# Fitting a nanobody to an acidic patch on a pilus assembly protein

How does a binder grip a surface where carboxylates sit beside hydrophobic side chains? Covering the oily groups is favorable, but stripping water from their charged neighbors is costly unless new partners replace it. Our target, a pilus assembly protein from Hyphomicrobiales, poses this problem across a patch of helix and strand.

Target sequence: MRNATITAFARSTHGTSAVEFALLSPLYFLLMAGMAAYGLYLGTSHSLQQVAADAARAAIAGLSADERHEIALDYVAANAGTYPLIEAEHLTVGARDGEAGRFVVSLDYDARSLPIWNLFDGLPLPQVTIVRRAAIRIGGF

Starting nanobody: DVQLQASGGGSVQAGGSLRLSCVASQNVFYLASIGWYRQVPGSQRERVALIWNRSTDYAGSVEGRFTISRDNAKNSIYLQMNNLKPEDSAVYYCRAKRDSEYWGQGTQVTVSS

Structure prediction before any mutation:
């Protein structure tokens, strides 16, 4: 009686733990994959912000709106591919003079290649196009 | 070695149209900042239009009249110039820049009033 009870209790406890692990393991993998995918999305967004900011800073050297636009586009063309998580061929750049003497660089990134979109149907997902802007003041005054 | 060949210049009456072409000897246009510049003798070159990937940017003086486009299959870029004015008369150069900067020899555009 005692050996059968201990064996049943040990198998029941061990089997319950094994079944619980088997049921929870797919969930843990899905959560880890989801966190990794969102991490890549956020990392891409951060890199886009850095590119926009760096392009805007480079454009300070421009003496006219046309020159600032040229510098910004040339900066992005030469450098965007060196930033982490960015594929230059998915990138669209715009430059404009903003209000109050500000110069604005806008980046639109087609993020369809990121794994976040292919993980699960029905997840609340961010926009496929990631938009980032950087503004800088023109002139010394 | 990379060579850019610009063509399509000529003389036209004010209000007319021209189409400039720039052909590369190698595929240098992929992800390069590509553009048209113009220069009147004694002045600095000025940017007319740029194209990079899917992005375009135009000088204020030509916006709405000029259109830059690209044909990757022919290693070519184009500048369609409409409603030309005498102040558009210049030598037009194409440029490609990514890691290195390449210039064409230029083509003369003359707009008479």
């Amino acid at each position: 009686m005692r050996n059968a009870t201990i064996t049943a209790f040990a198998r029941s406890t061990h089997g319950t733990s094994a079944v619980e692990f088997a049921l929870l393991s797919p969930l843990y993998f899905l959560l880890m994959a989801g966190m990794a995918a969102y991490g890549l999305y956020l990392g891409t967004s951060h890199s886009l912000q850095q590119v926009a900011a760096d392009a805007a800073r480079a454009a300070i050297a421009g003496l006219s709106a046309d020159e600032r636009h040229e510098i910004a586009l040339d900066y992005v063309a030469a450098n965007a591919g060196t930033y982490p998580l960015i594929e230059a061929e998915h990138l669209t750049v715009g430059a404009r003079d903003g209000e109050a003497g500000r110069f604005v660089v806008s980046l639109d990134y087609d993020a369809r290649s990121l794994p976040i979109w292919n993980l699960f149907d029905g997840l609340p997902l961010p926009q496929v196009t990631i938009v980032r802007r950087a503004a800088i003041r023109i002139g010394g005054f | 070695d990379v060579q850019l060949q610009a063509s399509g210049g000529g003389s036209v009456q004010a209000g007319g149209s021209l189409r400039l072409s720039c052909v590369a000897s190698q595929n240098v246009f992929y992800l390069a900042s590509i553009g048209w510049y113009r220069q009147v003798p004694g002045s600095q070159r000025e940017r007319v239009a740029l194209i990079w990937n899917r992005s375009t940017d135009y000088a204020g003086s030509v916006e709405g009249r000029f259109t830059i486009s690209r044909d990757n299959a022919k290693n070519s870029i184009y500048l369609q110039m409409n409603n030309l004015k005498p102040e558009d008369s210049a030598v037009y150069y194409c440029r490609a820049k990514r890691d290195s900067e390449y210039w064409g020899q230029g083509t003369q555009v003359t707009v008479s009033s």

Every structure and outcome here is a prediction, with no measured affinity behind it. Numbering is sequential along each chain and follows no antibody scheme. Residues belong to the nanobody unless marked as the target's, and each mutant is compared with its parent, the best design so far.

## R54L + Y58V + A59K

Q: In CDR2, R54 hydrogen-bonds to the backbone of target E89 and H90, while Y58 and A59 graze target D66. What happens when all three change?

A: The mutant ranks far lower and is dropped. It cannot be placed reliably on the target, so contacts offer no explanation.

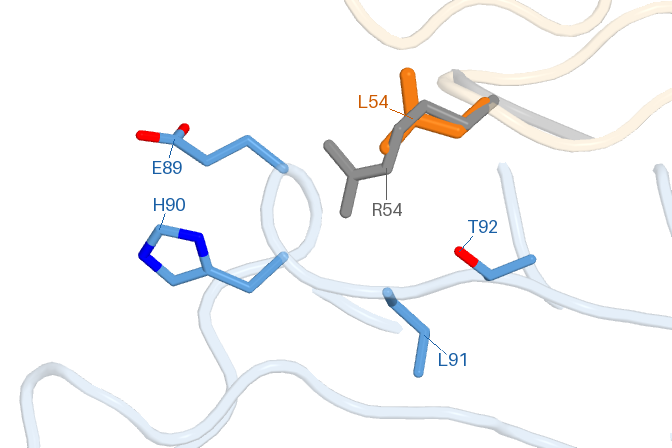
R54L near target E89 and H90, with the old side chain gray, the new one orange and target residues blue. Here and below, any dashes link polar atoms that lie close in one sampled model; the discussion ignores those that don't recur across predictions.

## I34L + N53L + R54K

Q: I34 in CDR1 makes no lasting contact. N53 hydrogen-bonds to the target backbone at A88, E89 and L91, and R54 at E89 and H90. How do their replacements fare?

A: They come out ahead in the prediction, giving a new parent. L53 rests against target E89 and K54 brushes target T92. The backbone bonds are gone, which suggests they are dispensable but leaves the gain unexplained.

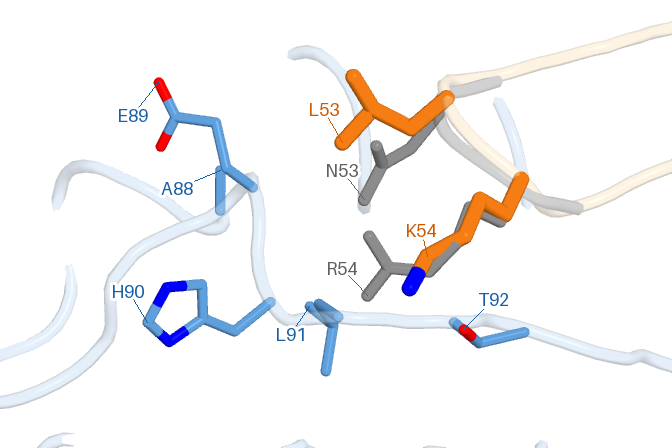
N53L and R54K beside target A88 through T92.

## V28I + S33T + L53G

Q: V28 has no stable partner, S33 in CDR1 hydrogen-bonds to target D74, and L53 lies against target E89. What if the first two grow and the third loses its side chain?

A: The calculation strongly disfavors this mutant and finds no dependable pose, so the parent stays. Glycine may loosen CDR2, though its effect is not isolated.

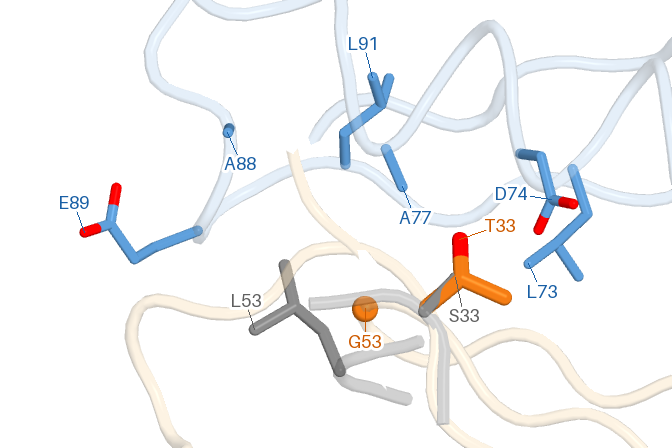
S33T and L53G overlaid on the parent's pose, near target D74 and E89.

## S33T + L53N

Q: Again S33 bonds to target D74 and L53 meets target E89. What if threonine comes with asparagine at 53?

A: This pair outperforms the parent in silico and is carried forward. T33 keeps the bond to target D74 and adds one to the backbone of target L73, while N53 recovers its backbone bonds. In CDR3, R95 now packs against target E70. Either mutation could be responsible.

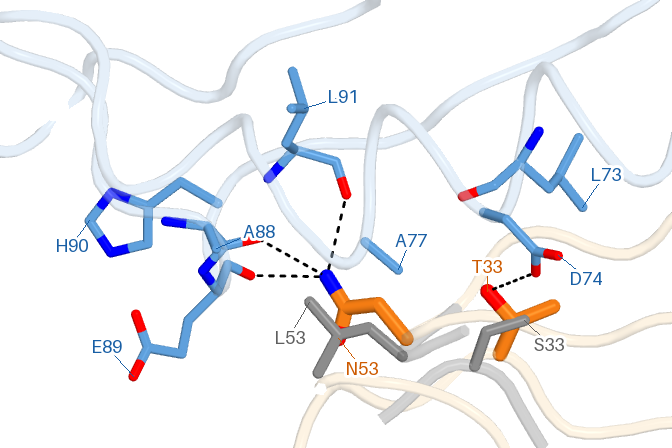
S33T and L53N with target L73, D74, A88, E89 and L91.

## Y30S + T33V

Q: Y30 in CDR1 hydrogen-bonds to target E89, and T33 to target L73 and D74. What follows from shortening one and swapping the other's hydroxyl for a methyl?

A: Binding is predicted to weaken, and the parent stands. S30 loses steady contact, and V33 only packs against target L73. The missing hydrogen bonds are a plausible cost.

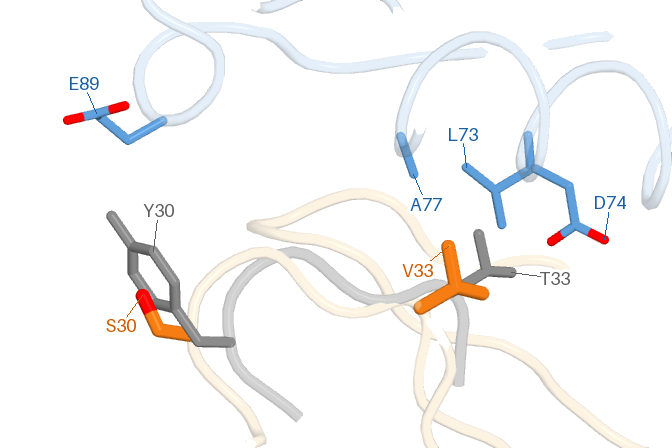
Y30S and T33V with target L73, D74 and E89.

## L31D + T33N + D57Y

Q: L31 in CDR1 leans on target A88 and E89, T33 bonds to target L73 and D74, and D57 in CDR2 bonds to target H69. Where does this trio rank?

A: Far lower, so it is set aside. N33 still bonds to target D74 and Y57 bonds to target D66, but D31 hardly makes contact and Y30 loses its bond to target E89. A carboxylate near that glutamate may be repelled.

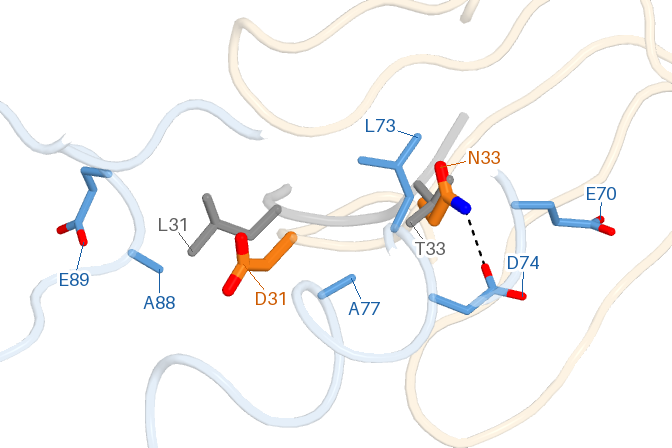
L31D and T33N among target D74, A77, A88 and E89.

## T33R + W52L + S55D

Q: T33 bonds to target L73 and D74. In CDR2, W52 covers target V76, A77, A88, L91 and V93, and S55 bonds to the backbone of target V93. What do new charges and a smaller hydrophobe bring?

A: The mutant underperforms badly in silico, with no trustworthy pose, and is discarded. Leucine probably covers less of the oily patch, although either charge could also interfere.

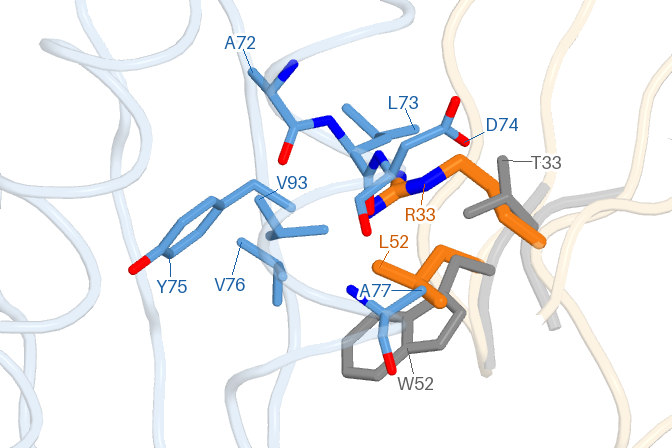
T33R and W52L on the parent's pose, with target D74, V76, A77 and V93.

## Y30S + S55K + K97G

Q: Y30 bonds to target E89, S55 bonds to the backbone of target V93, and K97 in CDR3 forms a salt bridge with target D74. How does replacing them turn out?

A: It falls far behind in the prediction, and we keep the parent. No clear binding mode emerges, perhaps because several polar contacts are disturbed together.

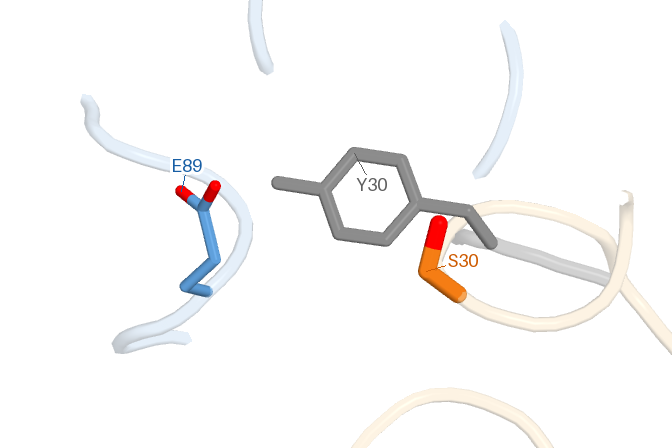
Y30S on the parent's pose, beside target E89.

## T33H + R95K

Q: T33 bonds to target L73 and D74, while R95 pairs with target E70 and D74. What do histidine and lysine do here?

A: They rank far lower and are not kept. The pose is uncertain, but histidine may crowd the helix, and lysine may span two carboxylates less well than arginine's broad guanidinium.

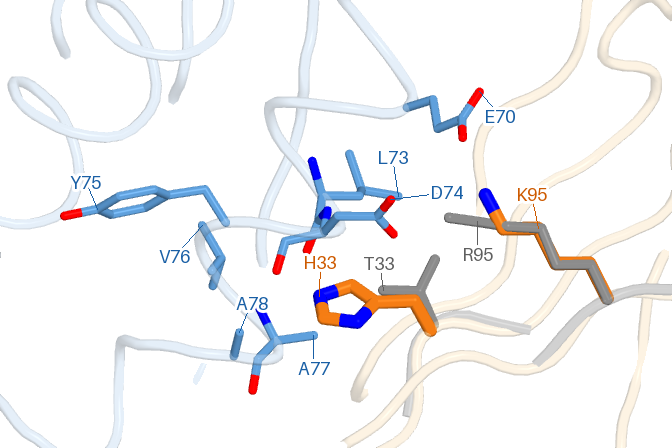
T33H and R95K on the parent's pose, facing target E70, L73 and D74.

## L34I + K97L

Q: L34 has no regular target contact, and K97 pairs with target D74. What comes of restoring isoleucine and removing that charge?

A: Predicted binding weakens sharply, leaving the parent in place. No convincing complex forms. Since the starting design accommodates I34, the lost charge is the likelier cause.

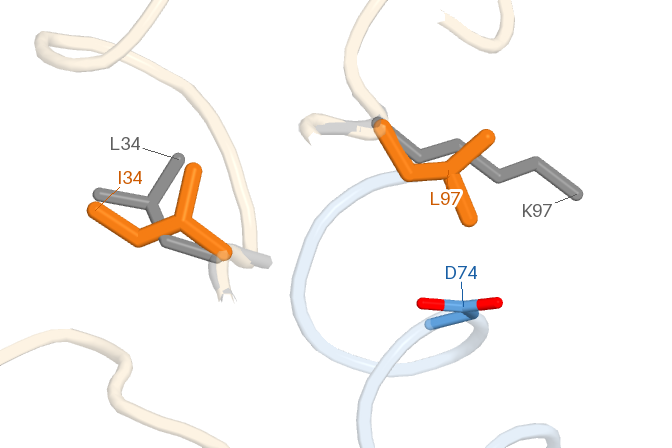
L34I and K97L on the parent's pose, with target D74.

## T33I + D57H

Q: T33 hydrogen-bonds to target L73 and D74, and D57 to target H69. How do bulkier residues compare?

A: The calculation disfavors them, so the parent remains. I33 packs against target L73, D74 and A77 without hydrogen bonding. H57 bonds to target D66 and H69, while framework R47 switches its salt bridge from target D66 to E70. Added packing may not repay the lost hydroxyl.

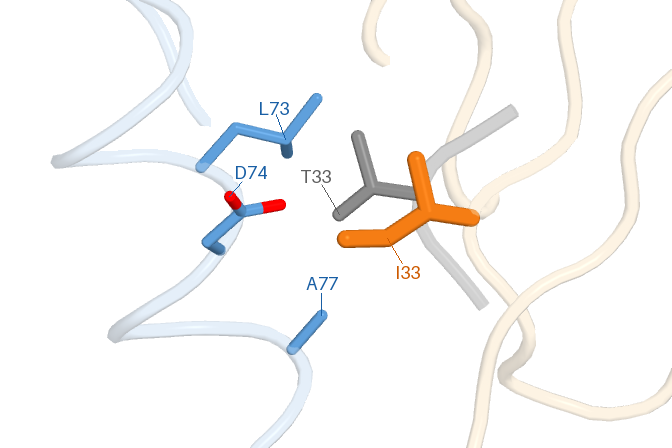
T33I against target L73, D74 and A77.

## N53D + S55T + E101D

Q: N53 bonds to the target backbone at A88, E89 and L91, and S55 at V93. E101 in CDR3 sits near the like-charged target E70. What do close chemical relatives achieve?

A: This mutant ranks far below the parent and is dropped, without a reliable pose. One possible reason is that aspartate cannot donate hydrogen bonds and brings negative charge toward target E89.

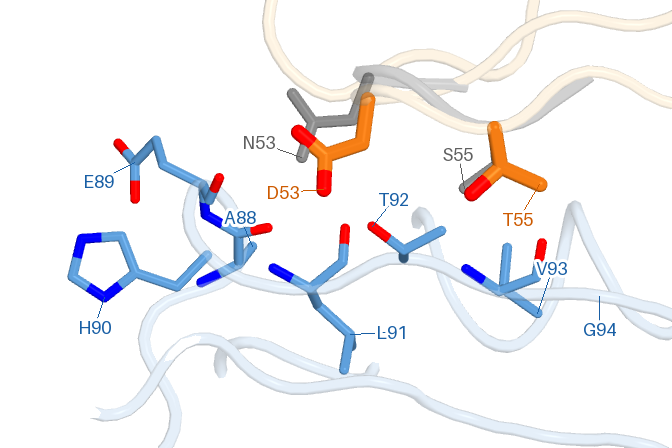
N53D and S55T on the parent's pose, along target A88 through G94.

## A32S + N53L + T56I

Q: Neither A32 in CDR1 nor T56 in CDR2 holds a steady contact, while N53 bonds to the target backbone at A88, E89 and L91. What happens when leucine returns in this company?

A: The mutant ranks higher and becomes the parent. S32 and I56 make no lasting contact, L53 only skims target A88 and E89, and T33 loses its bond to target L73. The contacts do not explain the gain.

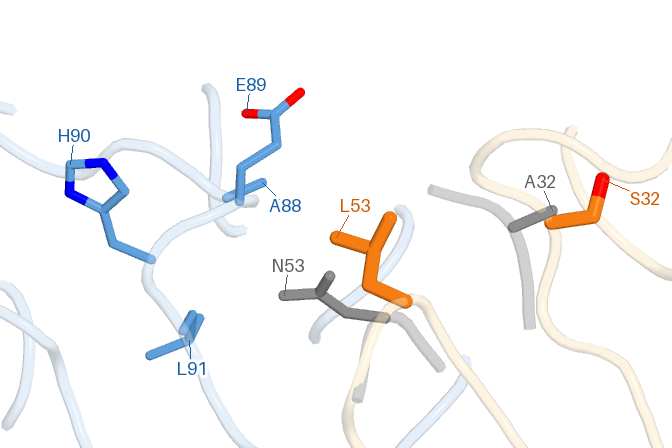
A32S and N53L with target A88 through L91.

## L50I + L53F + R95K

Q: L50 in CDR2 lies against target E70 and L73, L53 skims target A88 and E89, and R95 bridges target E70 and D74. Each keeps its chemical class, so what should we expect?

A: The mutant is strongly disfavored by the calculation and is not kept. The pose shifts. I50 retains its partners and F53 packs against target A88 and E89, but K95 pairs only with target E70, and T33 also releases target D74. Losing hold of that aspartate may be the main cost.

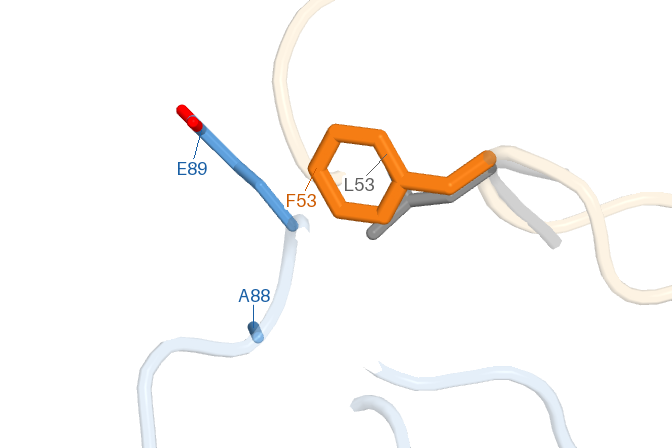
L53F beside target A88 and E89.

## Y30F + T33S + D99S

Q: Y30 now just grazes target E89, T33 bonds to target D74, and D99 in CDR3 has no stable partner. What does trimming each one do?

A: It comes out far behind in the prediction, and the parent holds. F30 packs against target E89 and S33 keeps its bond, while R95 loses packing with target E70. These modest changes do not account for so large a drop.

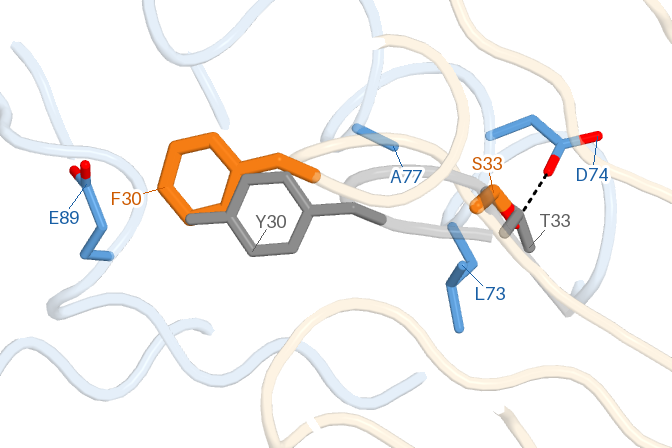
Y30F and T33S near target D74 and E89.

## A32S + S33T + I34L + N53L + R54K + T56I

The best design overall carries these mutations. It ranks far higher than the start, with moderate confidence in its predicted interface.

Final nanobody: DVQLQASGGGSVQAGGSLRLSCVASQNVFYLSTLGWYRQVPGSQRERVALIWLKSIDYAGSVEGRFTISRDNAKNSIYLQMNNLKPEDSAVYYCRAKRDSEYWGQGTQVTVSS

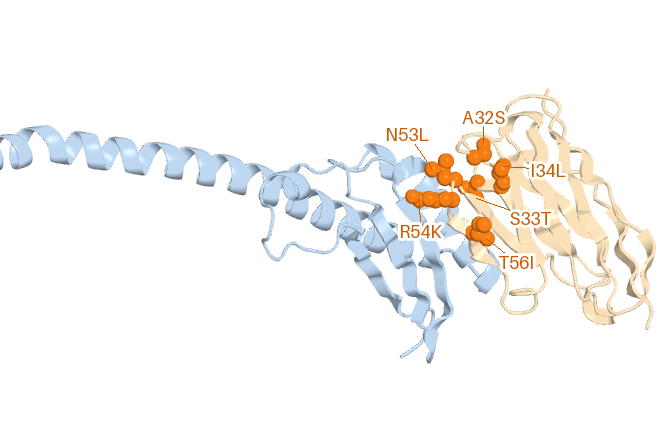
The final complex, with the target pale blue, the binder pale orange and side chains that differ from the start as orange spheres.

What does this target want? Since the mutations always come in groups, single-position preferences are inferences. The predictions favor a large aromatic, W52, over the hydrophobic patch, with L50 against target L73. They also favor partners for the acidic helix: R47 for target D66, Y37 for target E70, R95 for target E70 and D74, and K97 beside target D74.

A small hydroxyl side chain, especially threonine, appears to suit position 33. S55 holds the backbone of target V93, and D57 bonds to target H69. Position 53 accepts leucine or asparagine, depending on its company.

The predictions argue against shrinking W52, putting bulky or purely hydrophobic residues at 33, replacing R95 even with lysine, removing the charge at 97, and placing acids at 31 or 53 near target E89.